# A Nanobody Against CbpM, Mutation by Mutation

The target is the putative chaperone-modulator protein CbpM from *Legionella geestiana*, possibly a single domain of it.

Target sequence: MKDEQNTLTGEQYFSLTLTEVCGSFGVTNSVILEMVEEGIVNAGTGQASEWVFDAIAITRIRTALHLHRDLGVNWAGAALALELLEELRIMRRQMSNPG

Starting nanobody, numbered sequentially along the chain: QVQLVETGGGSVQAGDSLTLSCAASERIPGVLVVGWYRQVPGKEREPVAALFVQIDLTNYADSVEGRFTISRDNAKNTMYLRMSSLKPEDTAVYYCAATAGRGGRGAYTYWGQGTQVTVSS

In silico complex, binder last:
């Protein structure tokens, strides 16, 4: 049994604003804008001043920064890497639980 | 199955301090954010305090900032909410929550059963 039905729909989670993300990671707004444009994170609609980033988005930003800074991967490559990692996780779950 | 158990609730007087604990039955892999919510009867749960574990950032509701402190002891799989200068308005059922990622498709939030905090004038 999966726990999806136990996830509280509409629950308000703490999130970070664009300014808080930039401060926490030591990056400029333009870096986060590039990540949004490349699909690394979804910031929602509206003006950048209204964007919020949940825990999942924060994790993806951190991973993309490690790829960029530690391996020299550009943002498009980081976006591709994140998608491939997610596909591998899905495949591993399906192989472990083929039913 | 991971279970979160809150302890430390009770009845206190305005101005007192109280520390809530939230113990996980086992280590939760991939934890992203841990936090405390509270609910007054007839209202929706509201966030109180959160710790974004990967960037070590705490965030608080305006109504509790400066009075409440969230912390975590990874060795004990336990998080805490230290509440000081308590006010009658802090009376609520307090729930701990932990959100863990599962491969980027989504997250699972584990909830405690809640502990009552009552603050008398």
């Amino acid at each position: 049994m999966k726990d999806e039905q136990n996830t509280l729909t509409g629950e308000q989670y703490f999130s970070l604003t664009l300014t808080e993300v930039c401060g926490s990671f030591g990056v400029t707004n333009s870096v986060i804008l590039e990540m949004v444009e490349e699909g690394i994170v979804n910031a929602g609609t509206g003006q950048a001043s209204e964007w919020v980033f949940d825990a999942i988005a924060i994790t993806r930003i951190r991973t993309a920064l490690h790829l960029h800074r530690d391996l020299g991967v550009n943002w498009a490559g980081a976006a591709l890497a994140l998608e491939l990692l997610e596909e591998l996780r899905i495949m591993r779950r399906q192989m472990s639980n083929p039913g | 199955q991971v279970q979160l158990v809150e302890t430390g609730g009770g009845s206190v007087q305005a101005g007192d301090s109280l520390t809530l604990s939230c113990a996980a039955s086992e280590r939760i892999p991939g934890v992203l954010v841990v936090g405390w919510y509270r609910q007054v009867p007839g209202k929706e749960r509201e966030p109180v305090a959160a710790l974004f574990v990967q960037i070590d950032l705490t965030n608080y509701a305006d109504s509790v900032e400066g009075r409440f402190t969230i912390s975590r002891d990874n060795a004990k799989n336990t998080m805490y909410l230290r509440m000081s200068s308590l006010k009658p308005e802090d009376t609520a059922v307090y729930y701990c929550a932990a959100t863990a990622g599962r491969g980027g498709r989504g997250a699972y939030t584990y909830w405690g059963q809640g502990t009552q905090v009552t603050v008398s004038s």

Nothing here is measured: the structures are computed, and so is every verdict on binding, which rests on how a structure prediction model rates the interface.

## Round 1: L32E and L57I

The starting nanobody serves as the first reference, the design each round is compared with. L32, in CDR1, rests against the target's A55 and I56. L57, in CDR2, touches the target's L16. The first mutation swaps a nonpolar side chain for an acidic one, while the second keeps the position nonpolar and changes only its shape.

The double mutant is predicted to weaken binding, so the reference stands. The model doesn't place either new residue with confidence, so no new contacts can be read. A likely reason is that E32 brings a negative charge to a spot where leucine met nonpolar neighbors. The share of L57I is unknown.

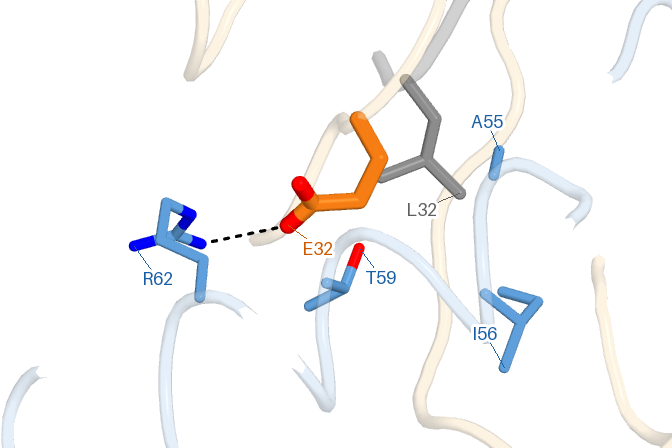
L32E in CDR1, with the old side chain in gray, the new one in orange, and the target's A55, I56, T59 and R62 in blue. Throughout, dashed lines are the polar contacts of just the one model drawn; only those that persist from model to model count as bonds in the text.

## Round 2: G103Y and R105Y

Both mutations fall in CDR3. G103 makes only slight contact with the target's E86, R89 and R93, and R105 forms a hydrogen bond from its backbone to E86. Each residue becomes a tyrosine, which adds an aromatic ring at 103 and removes a positive charge at 105.

Predicted affinity falls, and the reference is unchanged. The binder shifts on the target. Y103 now lies against I56 and R60, while Y105 has just a light touch on E86 and I90. R102 loses its backbone hydrogen bond to R93 and is left near that residue with the same charge. Part of the cost may be the loss of a positive side chain beside acidic E86, though the two mutations are not separated.

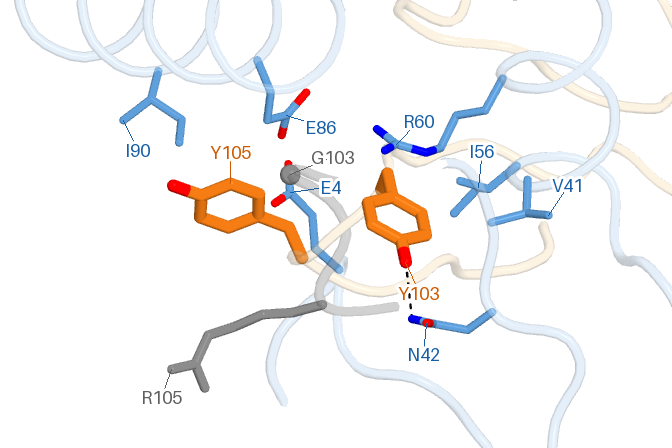
G103Y and R105Y in CDR3, with the old binder laid onto the new pose, near the target's E4, V41, N42, I56, R60, E86 and I90.

## Round 3: L32M and L57K

The positions from the first round take different side chains here. In the reference, L32 covers A55 and I56, and L57 meets L16. Methionine keeps position 32 nonpolar and flexible; lysine gives position 57 a long, positively charged chain.

The pair is expected to bind about as well as the reference, which is kept. M32 holds A55 and I56 and adds T59, while K57 holds L16 and reaches acidic E20. The pose moves: N59 now contacts F14 and its side chain hydrogen-bonds to the backbone of S15, and the R105 side chain does the same with the backbone of G39. In exchange, Y37 gives up its hydrogen bond and its packing at Q12, and T109 leaves Y13. The gains and losses probably offset each other.

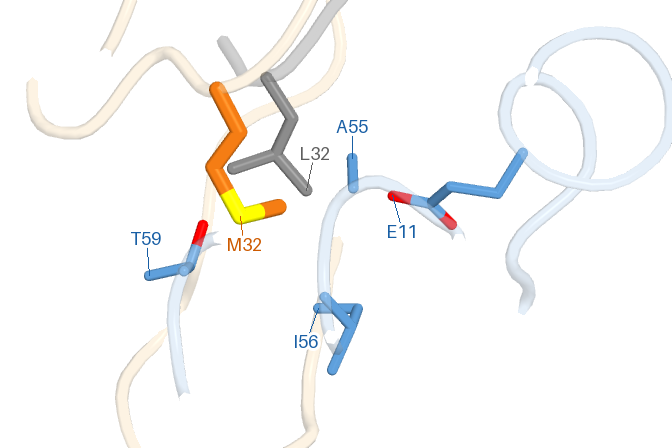
L32M in CDR1, shown with the target's E11, A55, I56 and T59.

## Round 4: R102Y and G106I

Two more CDR3 residues change. R102 hydrogen-bonds through its backbone to the target's R93, and G106 only grazes I56. Tyrosine replaces a charged side chain at 102; isoleucine adds nonpolar bulk at 106.

The mutant scores level with the reference, which carries on unaltered. Y102 rests against R93 without the backbone hydrogen bond, and I106 still only grazes I56. One contact with R93 has been traded for another, and the added bulk at 106 finds little to cover, which may be why the prediction hardly moves.

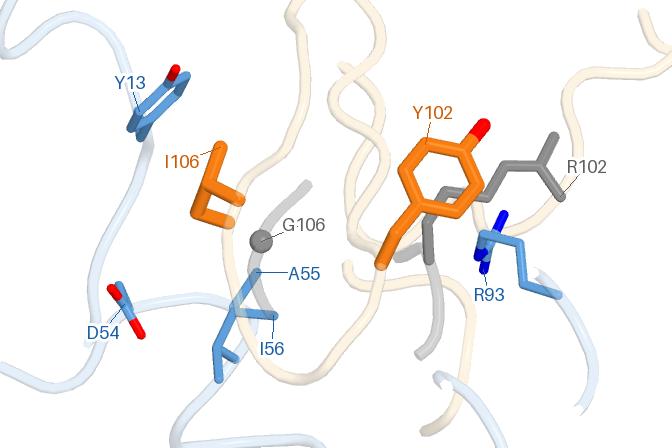
G106I and R102Y in CDR3, near the target's Y13, D54, A55, I56 and R93.

## Round 5: V33D and G103N

V33, in CDR1, sits against the target's A55. G103, in CDR3, has its slight contact with E86, R89 and R93. Aspartate puts a negative charge at 33, and asparagine gives 103 a small polar side chain.

This pair is predicted to be a far weaker binder, and neither mutation is kept. The model has no reliable placement for D33 or N103, so the contacts can't explain the drop. The plainest inference is that a charged group suits the nonpolar surroundings of position 33 badly, but the part played by G103N remains open.

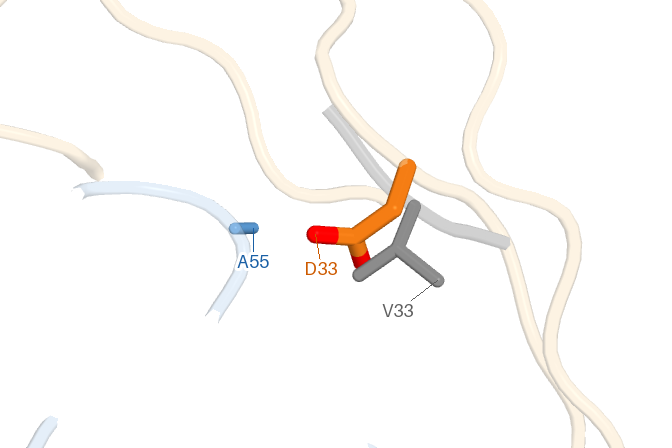
V33D in CDR1, shown with the target's A55.

## Round 6: F52W and G104L

F52, in CDR2, already has broad contact with the target's F14, S15, L16 and I58. G104, in CDR3, offers only a backbone hydrogen bond to E86. Both mutations add size: a larger aromatic at 52, and a nonpolar side chain where there was none at 104.

Predicted affinity rises by a large margin, and the design with W52 and L104 becomes the new reference. W52 keeps all the old contacts and adds D54 and A55. L104 keeps its backbone hydrogen bond to E86, gains another to R60, and covers L82 and L85. The pose also shifts, giving R105 a salt bridge with E83, while R102 loses its backbone hydrogen bond to R93. The extra nonpolar contact likely helps, but how the gain divides between the two mutations is unknown.

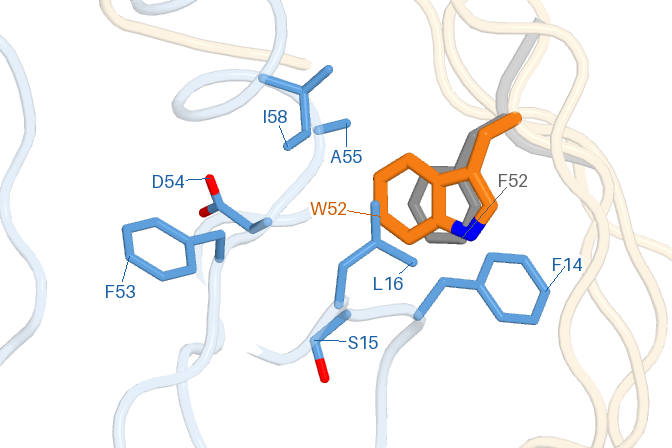
F52W in CDR2, shown with the target's F14, S15, L16, F53, D54, A55 and I58.

## Round 7: V34W and I55M

V34, in CDR1, has no steady contact with the target. I55, in CDR2, lies against S24, F25 and I58. Tryptophan puts a large aromatic group at 34, and methionine swaps a branched side chain at 55 for a more flexible one.

The change leaves predicted affinity about where it was, and the reference holds. W34 just reaches F14. M55 stays on F25 and I58 but exchanges S24 for L16. Nearby, Q54 loses both its hydrogen bond and its packing with T59, and Y108 leaves D3. The new nonpolar contacts may simply be paying for those losses.

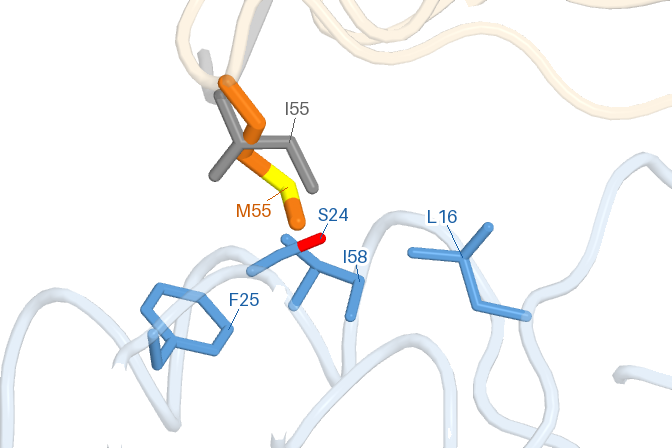
I55M in CDR2, shown with the target's L16, S24, F25 and I58.

## Round 8: L57F and G106T

L57 touches the target's L16, and G106 grazes I56. Phenylalanine makes the CDR2 position larger and aromatic, while threonine gives the CDR3 position a small polar side chain.

The design is predicted to strengthen binding, and F57 and T106 both join the reference. F57 keeps L16 and extends to E20, and N59 now packs against L16 as well. T106 does no more at I56 than glycine did. On the other side of the ledger, L104 loses L85 and Y108 loses D3. The wider reach of the aromatic ring is the likelier source of the gain, although the mutations were never tested apart.

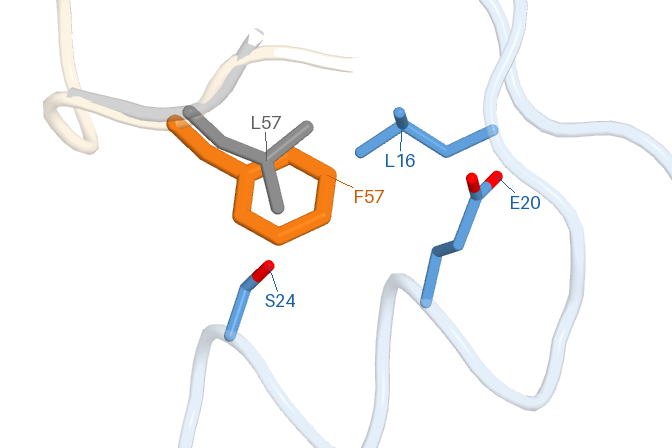
L57F in CDR2, shown with the target's L16, E20 and S24.

## Round 9: G103N and Y110R

In the current reference, G103 lightly touches I56, E86 and R89. Y110, also in CDR3, has a faint contact with N6. Asparagine brings hydrogen-bonding ability to 103, and arginine brings positive charge to 110.

The mutant scores below the reference, which is retained. N103 does gain a hydrogen bond and packing at E86, but R110 has no steady partner. L104 recovers L85, whereas R105 loses its salt bridge with E87 and ends up close to R60, a residue of like charge. That lost charge pairing may outweigh the new hydrogen bond.

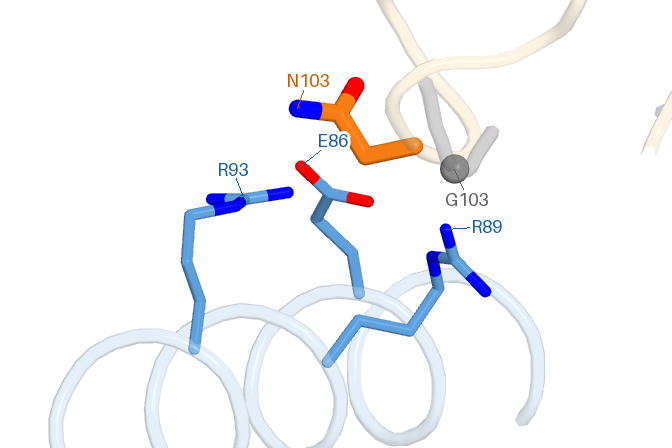
G103N in CDR3, shown with the target's E86, R89 and R93.

## Round 10: T106S and Y108E

T106 grazes I56, and Y108 has no lasting contact with the target. Serine is a slightly smaller version of threonine; glutamate replaces an aromatic ring with a negative charge. Both positions are in CDR3.

Predicted affinity barely changes, so T106 and Y108 stay. S106 has light contact with L8 and I56, and E108 finds no steady partner. With so little contact at either position before or after, a flat result is unsurprising.

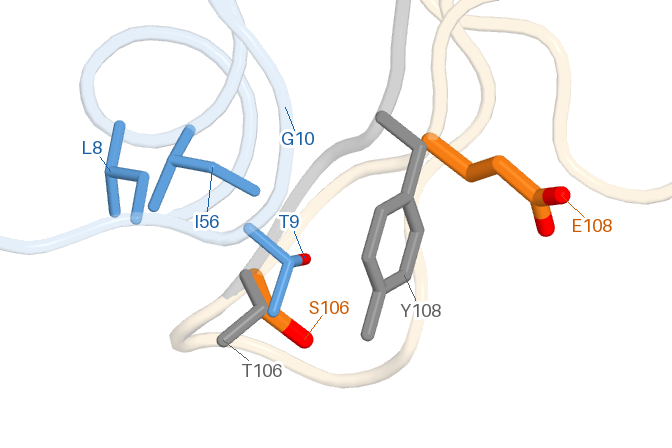
Y108E and T106S in CDR3, near the target's L8, T9, G10 and I56.

## Round 11: G103V and Y110V

G103 has its light contact with I56, E86 and R89, and Y110 its faint one with N6. Valine goes in at both CDR3 positions, adding a nonpolar side chain at 103 and removing an aromatic ring at 110.

The pair is expected to be a weaker binder, and the reference remains as it was. V103 packs against E86 and R89, and R102 against R93, but V110 touches nothing steadily. L104 loses its backbone hydrogen bond to R60, and R105 trades its salt bridge with E87 for a position near like-charged R60. The loss of these polar contacts probably costs more than the added packing returns.

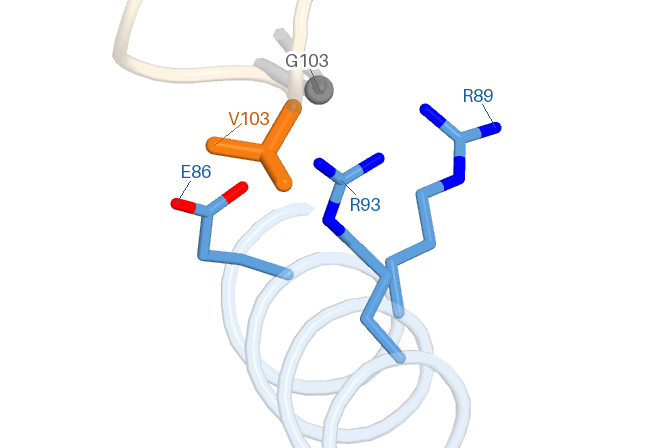
G103V in CDR3, shown with the target's E86, R89 and R93.

## Round 12: L32I and N59G

L32 now contacts A55 alone. N59, in CDR2, hydrogen-bonds through its side chain to the backbone of S15 and packs on L16. Isoleucine is a close relative of leucine, but glycine strips position 59 of its side chain.

The model sees little difference in binding, and the reference is kept. I32 stays on A55, while G59 has no steady contact. Q54 also loses its packing on T59, and L104 regains L85. The contact regained by L104 may make up for what is lost at 59.

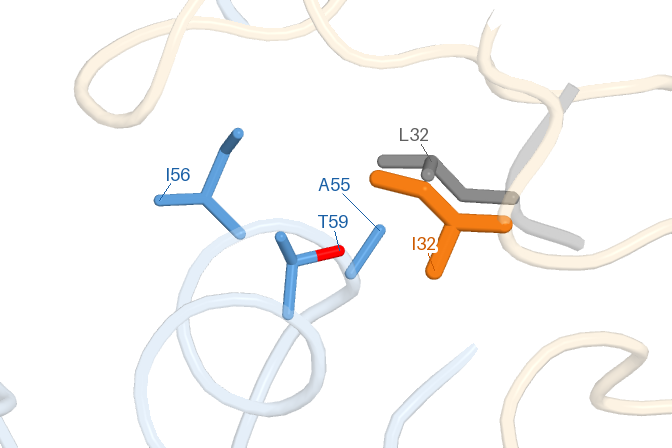
L32I in CDR1, shown with the target's A55, I56 and T59.

## Round 13: T106S and A107S

These CDR3 neighbors both face the target's I56: T106 lightly, A107 with firmer packing. Serine replaces each, making 106 a little smaller and 107 a little more polar.

Predicted affinity holds steady, and neither serine is adopted. S106 still has its light contact and S107 still packs on I56. Replacing small side chains with another small one leaves this patch essentially as it was.

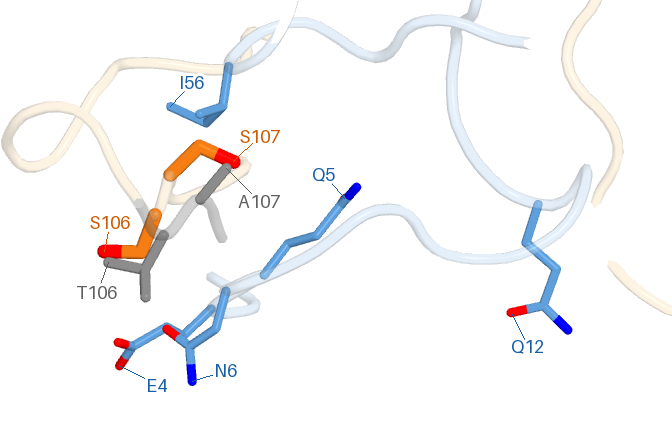
A107S and T106S in CDR3, near the target's E4, Q5, N6, Q12 and I56.

## Round 14: V33N and T109Y

V33 now packs on the target's F14, and T109, in CDR3, lightly touches N6. Asparagine makes 33 polar but uncharged, and tyrosine makes 109 much larger and aromatic.

The double mutant is predicted to match the reference, which continues unchanged. N33 keeps the contact with F14. Y109 packs against E4 and Y13, while R105 comes near like-charged R60. The contacts don't clearly show why the extra packing at 109 brings no gain; the closer approach of two positive charges may offset it.

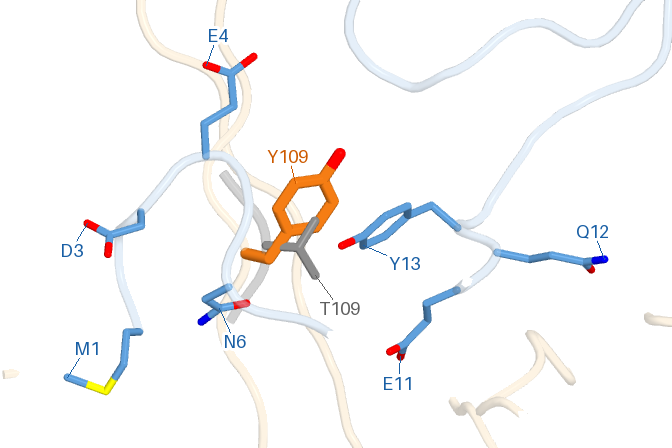
T109Y in CDR3, shown with the target's M1, D3, E4, N6, E11, Q12 and Y13.

## Round 15: A97L and Y108R

A97, at the start of CDR3, packs on F14, and Y108 has no steady contact. Leucine lengthens the nonpolar side chain at 97, and arginine places a long, positive one at 108.

Predicted affinity rises, and L97 and R108 enter the reference. L97 covers Y13 as well as F14. R108 lightly touches T7, L8, T9 and G10. Y37 loses its hydrogen bond to the backbone of F14. Broader nonpolar cover over two aromatic residues is a reasonable explanation, but R108 may contribute too.

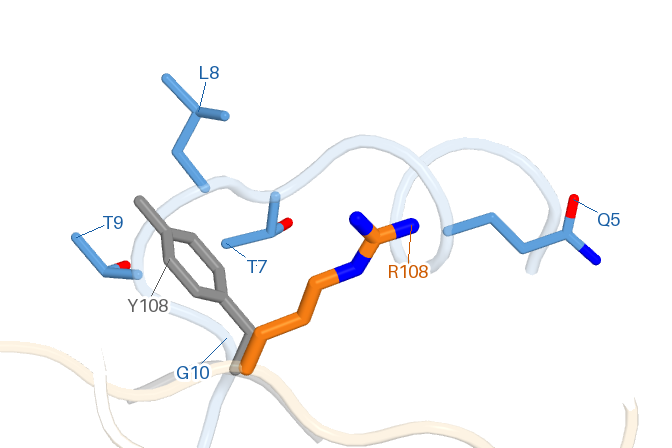
Y108R in CDR3, shown with the target's Q5, T7, L8, T9 and G10.

## Round 16: L32I and N59V

L32 packs on A55, and the side chain of N59 hydrogen-bonds to the backbone of S15. Isoleucine is placed at 32, and valine gives 59 a nonpolar side chain.

Binding is predicted to be on a par with the reference, so L32 and N59 remain. I32 contacts A55 and T59, while V59 only brushes L16 and E20. Around them, Q54 swaps its packing on T59 for a backbone hydrogen bond to R62, F57 gains S24 and T99 gains A55, but I55 loses I58 and A107 loses Q12. These scattered exchanges seem to cancel out.

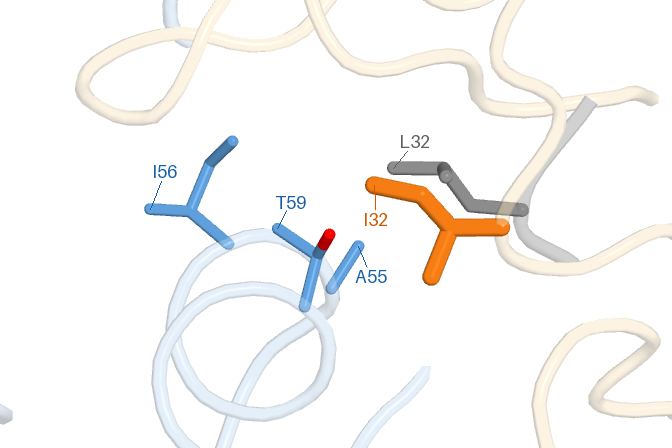
L32I in CDR1, shown with the target's A55, I56 and T59.

## Round 17: G35L and T109S

G35, in CDR1, barely meets F14. T109 hydrogen-bonds through its side chain to the backbone of E11 and packs on Y13. Leucine adds bulk at 35, while serine trims 109 slightly.

The mutant is predicted to bind far more weakly, and the reference is retained. L35 packs on F14, I55 gains S24 and N59 gains F14. Yet V33 loses F14, and Y37 loses both its packing there and its hydrogen bond to the backbone of Y13. S109 keeps only a light contact with Y13. Bulk at 35 may disturb its neighbors around F14, though the lost hydrogen bond at 109 could also matter.

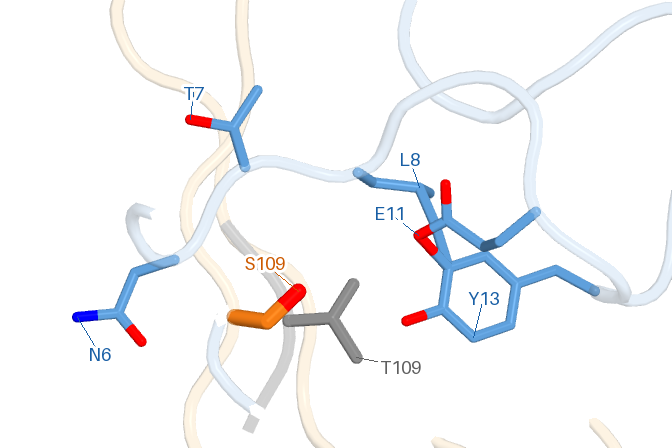
T109S in CDR3, shown with the target's N6, T7, L8, E11 and Y13.

## The Final Design

The best design overall is the reference from round 15. It carries F52W, L57F, A97L, G104L, G106T and Y108R, and is predicted to bind far more strongly than the starting nanobody.

Final nanobody: QVQLVETGGGSVQAGDSLTLSCAASERIPGVLVVGWYRQVPGKEREPVAALWVQIDFTNYADSVEGRFTISRDNAKNTMYLRMSSLKPEDTAVYYCLATAGRGLRTARTYWGQGTQVTVSS

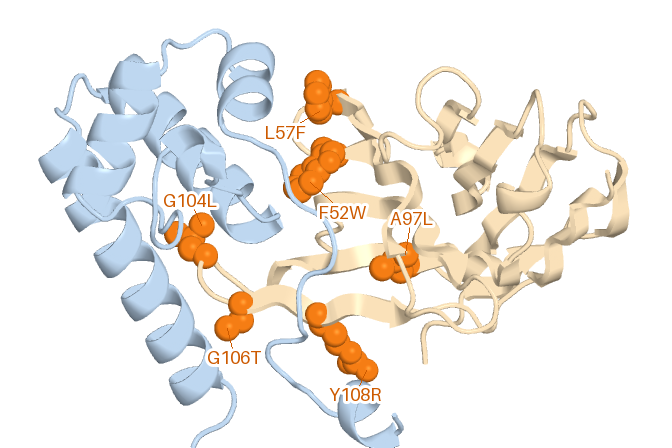
The whole final complex, with the target in pale blue, the binder in pale orange, and the side chains that differ from the start as orange spheres.

## What This Target Wants from a Binder

The predictions favor broad nonpolar and aromatic cover over the target's F14 and its surroundings. In the final model, V33, Y37, P47, A50, W52 and L97 all pack on F14. W52 also spreads over S15, L16, D54, A55 and I58, while F57 covers L16 and E20. Large side chains at 52, 57 and 97 all arrived in improved designs, each with a partner mutation, so their separate shares are unproven.

Position 104 favors a nonpolar side chain that can cover L82 while its backbone bonds to R60 and E86. Next to it, R105 suits the acidic patch of E83, E86 and E87, and a positive charge there looks worth keeping. Position 103 seems best left as glycine: tyrosine, asparagine and valine all appeared in designs predicted to be weaker, though never alone.

Near A55 and F14, the predictions warn against acidic residues at 32 and 33. Neutral replacements fare better, with methionine or isoleucine at 32 and asparagine at 33 leaving the prediction about level. Added bulk at 35 is also a risk, with the doubt that T109S came with it.

Other positions are more forgiving. Residue 59 accepts glycine or valine, and 106 accepts serine, without a clear predicted change. The sensible priority is to build nonpolar cover around F14 and L16, keep the positive charge facing the acidic patch, and treat every paired result as a lead to test one mutation at a time.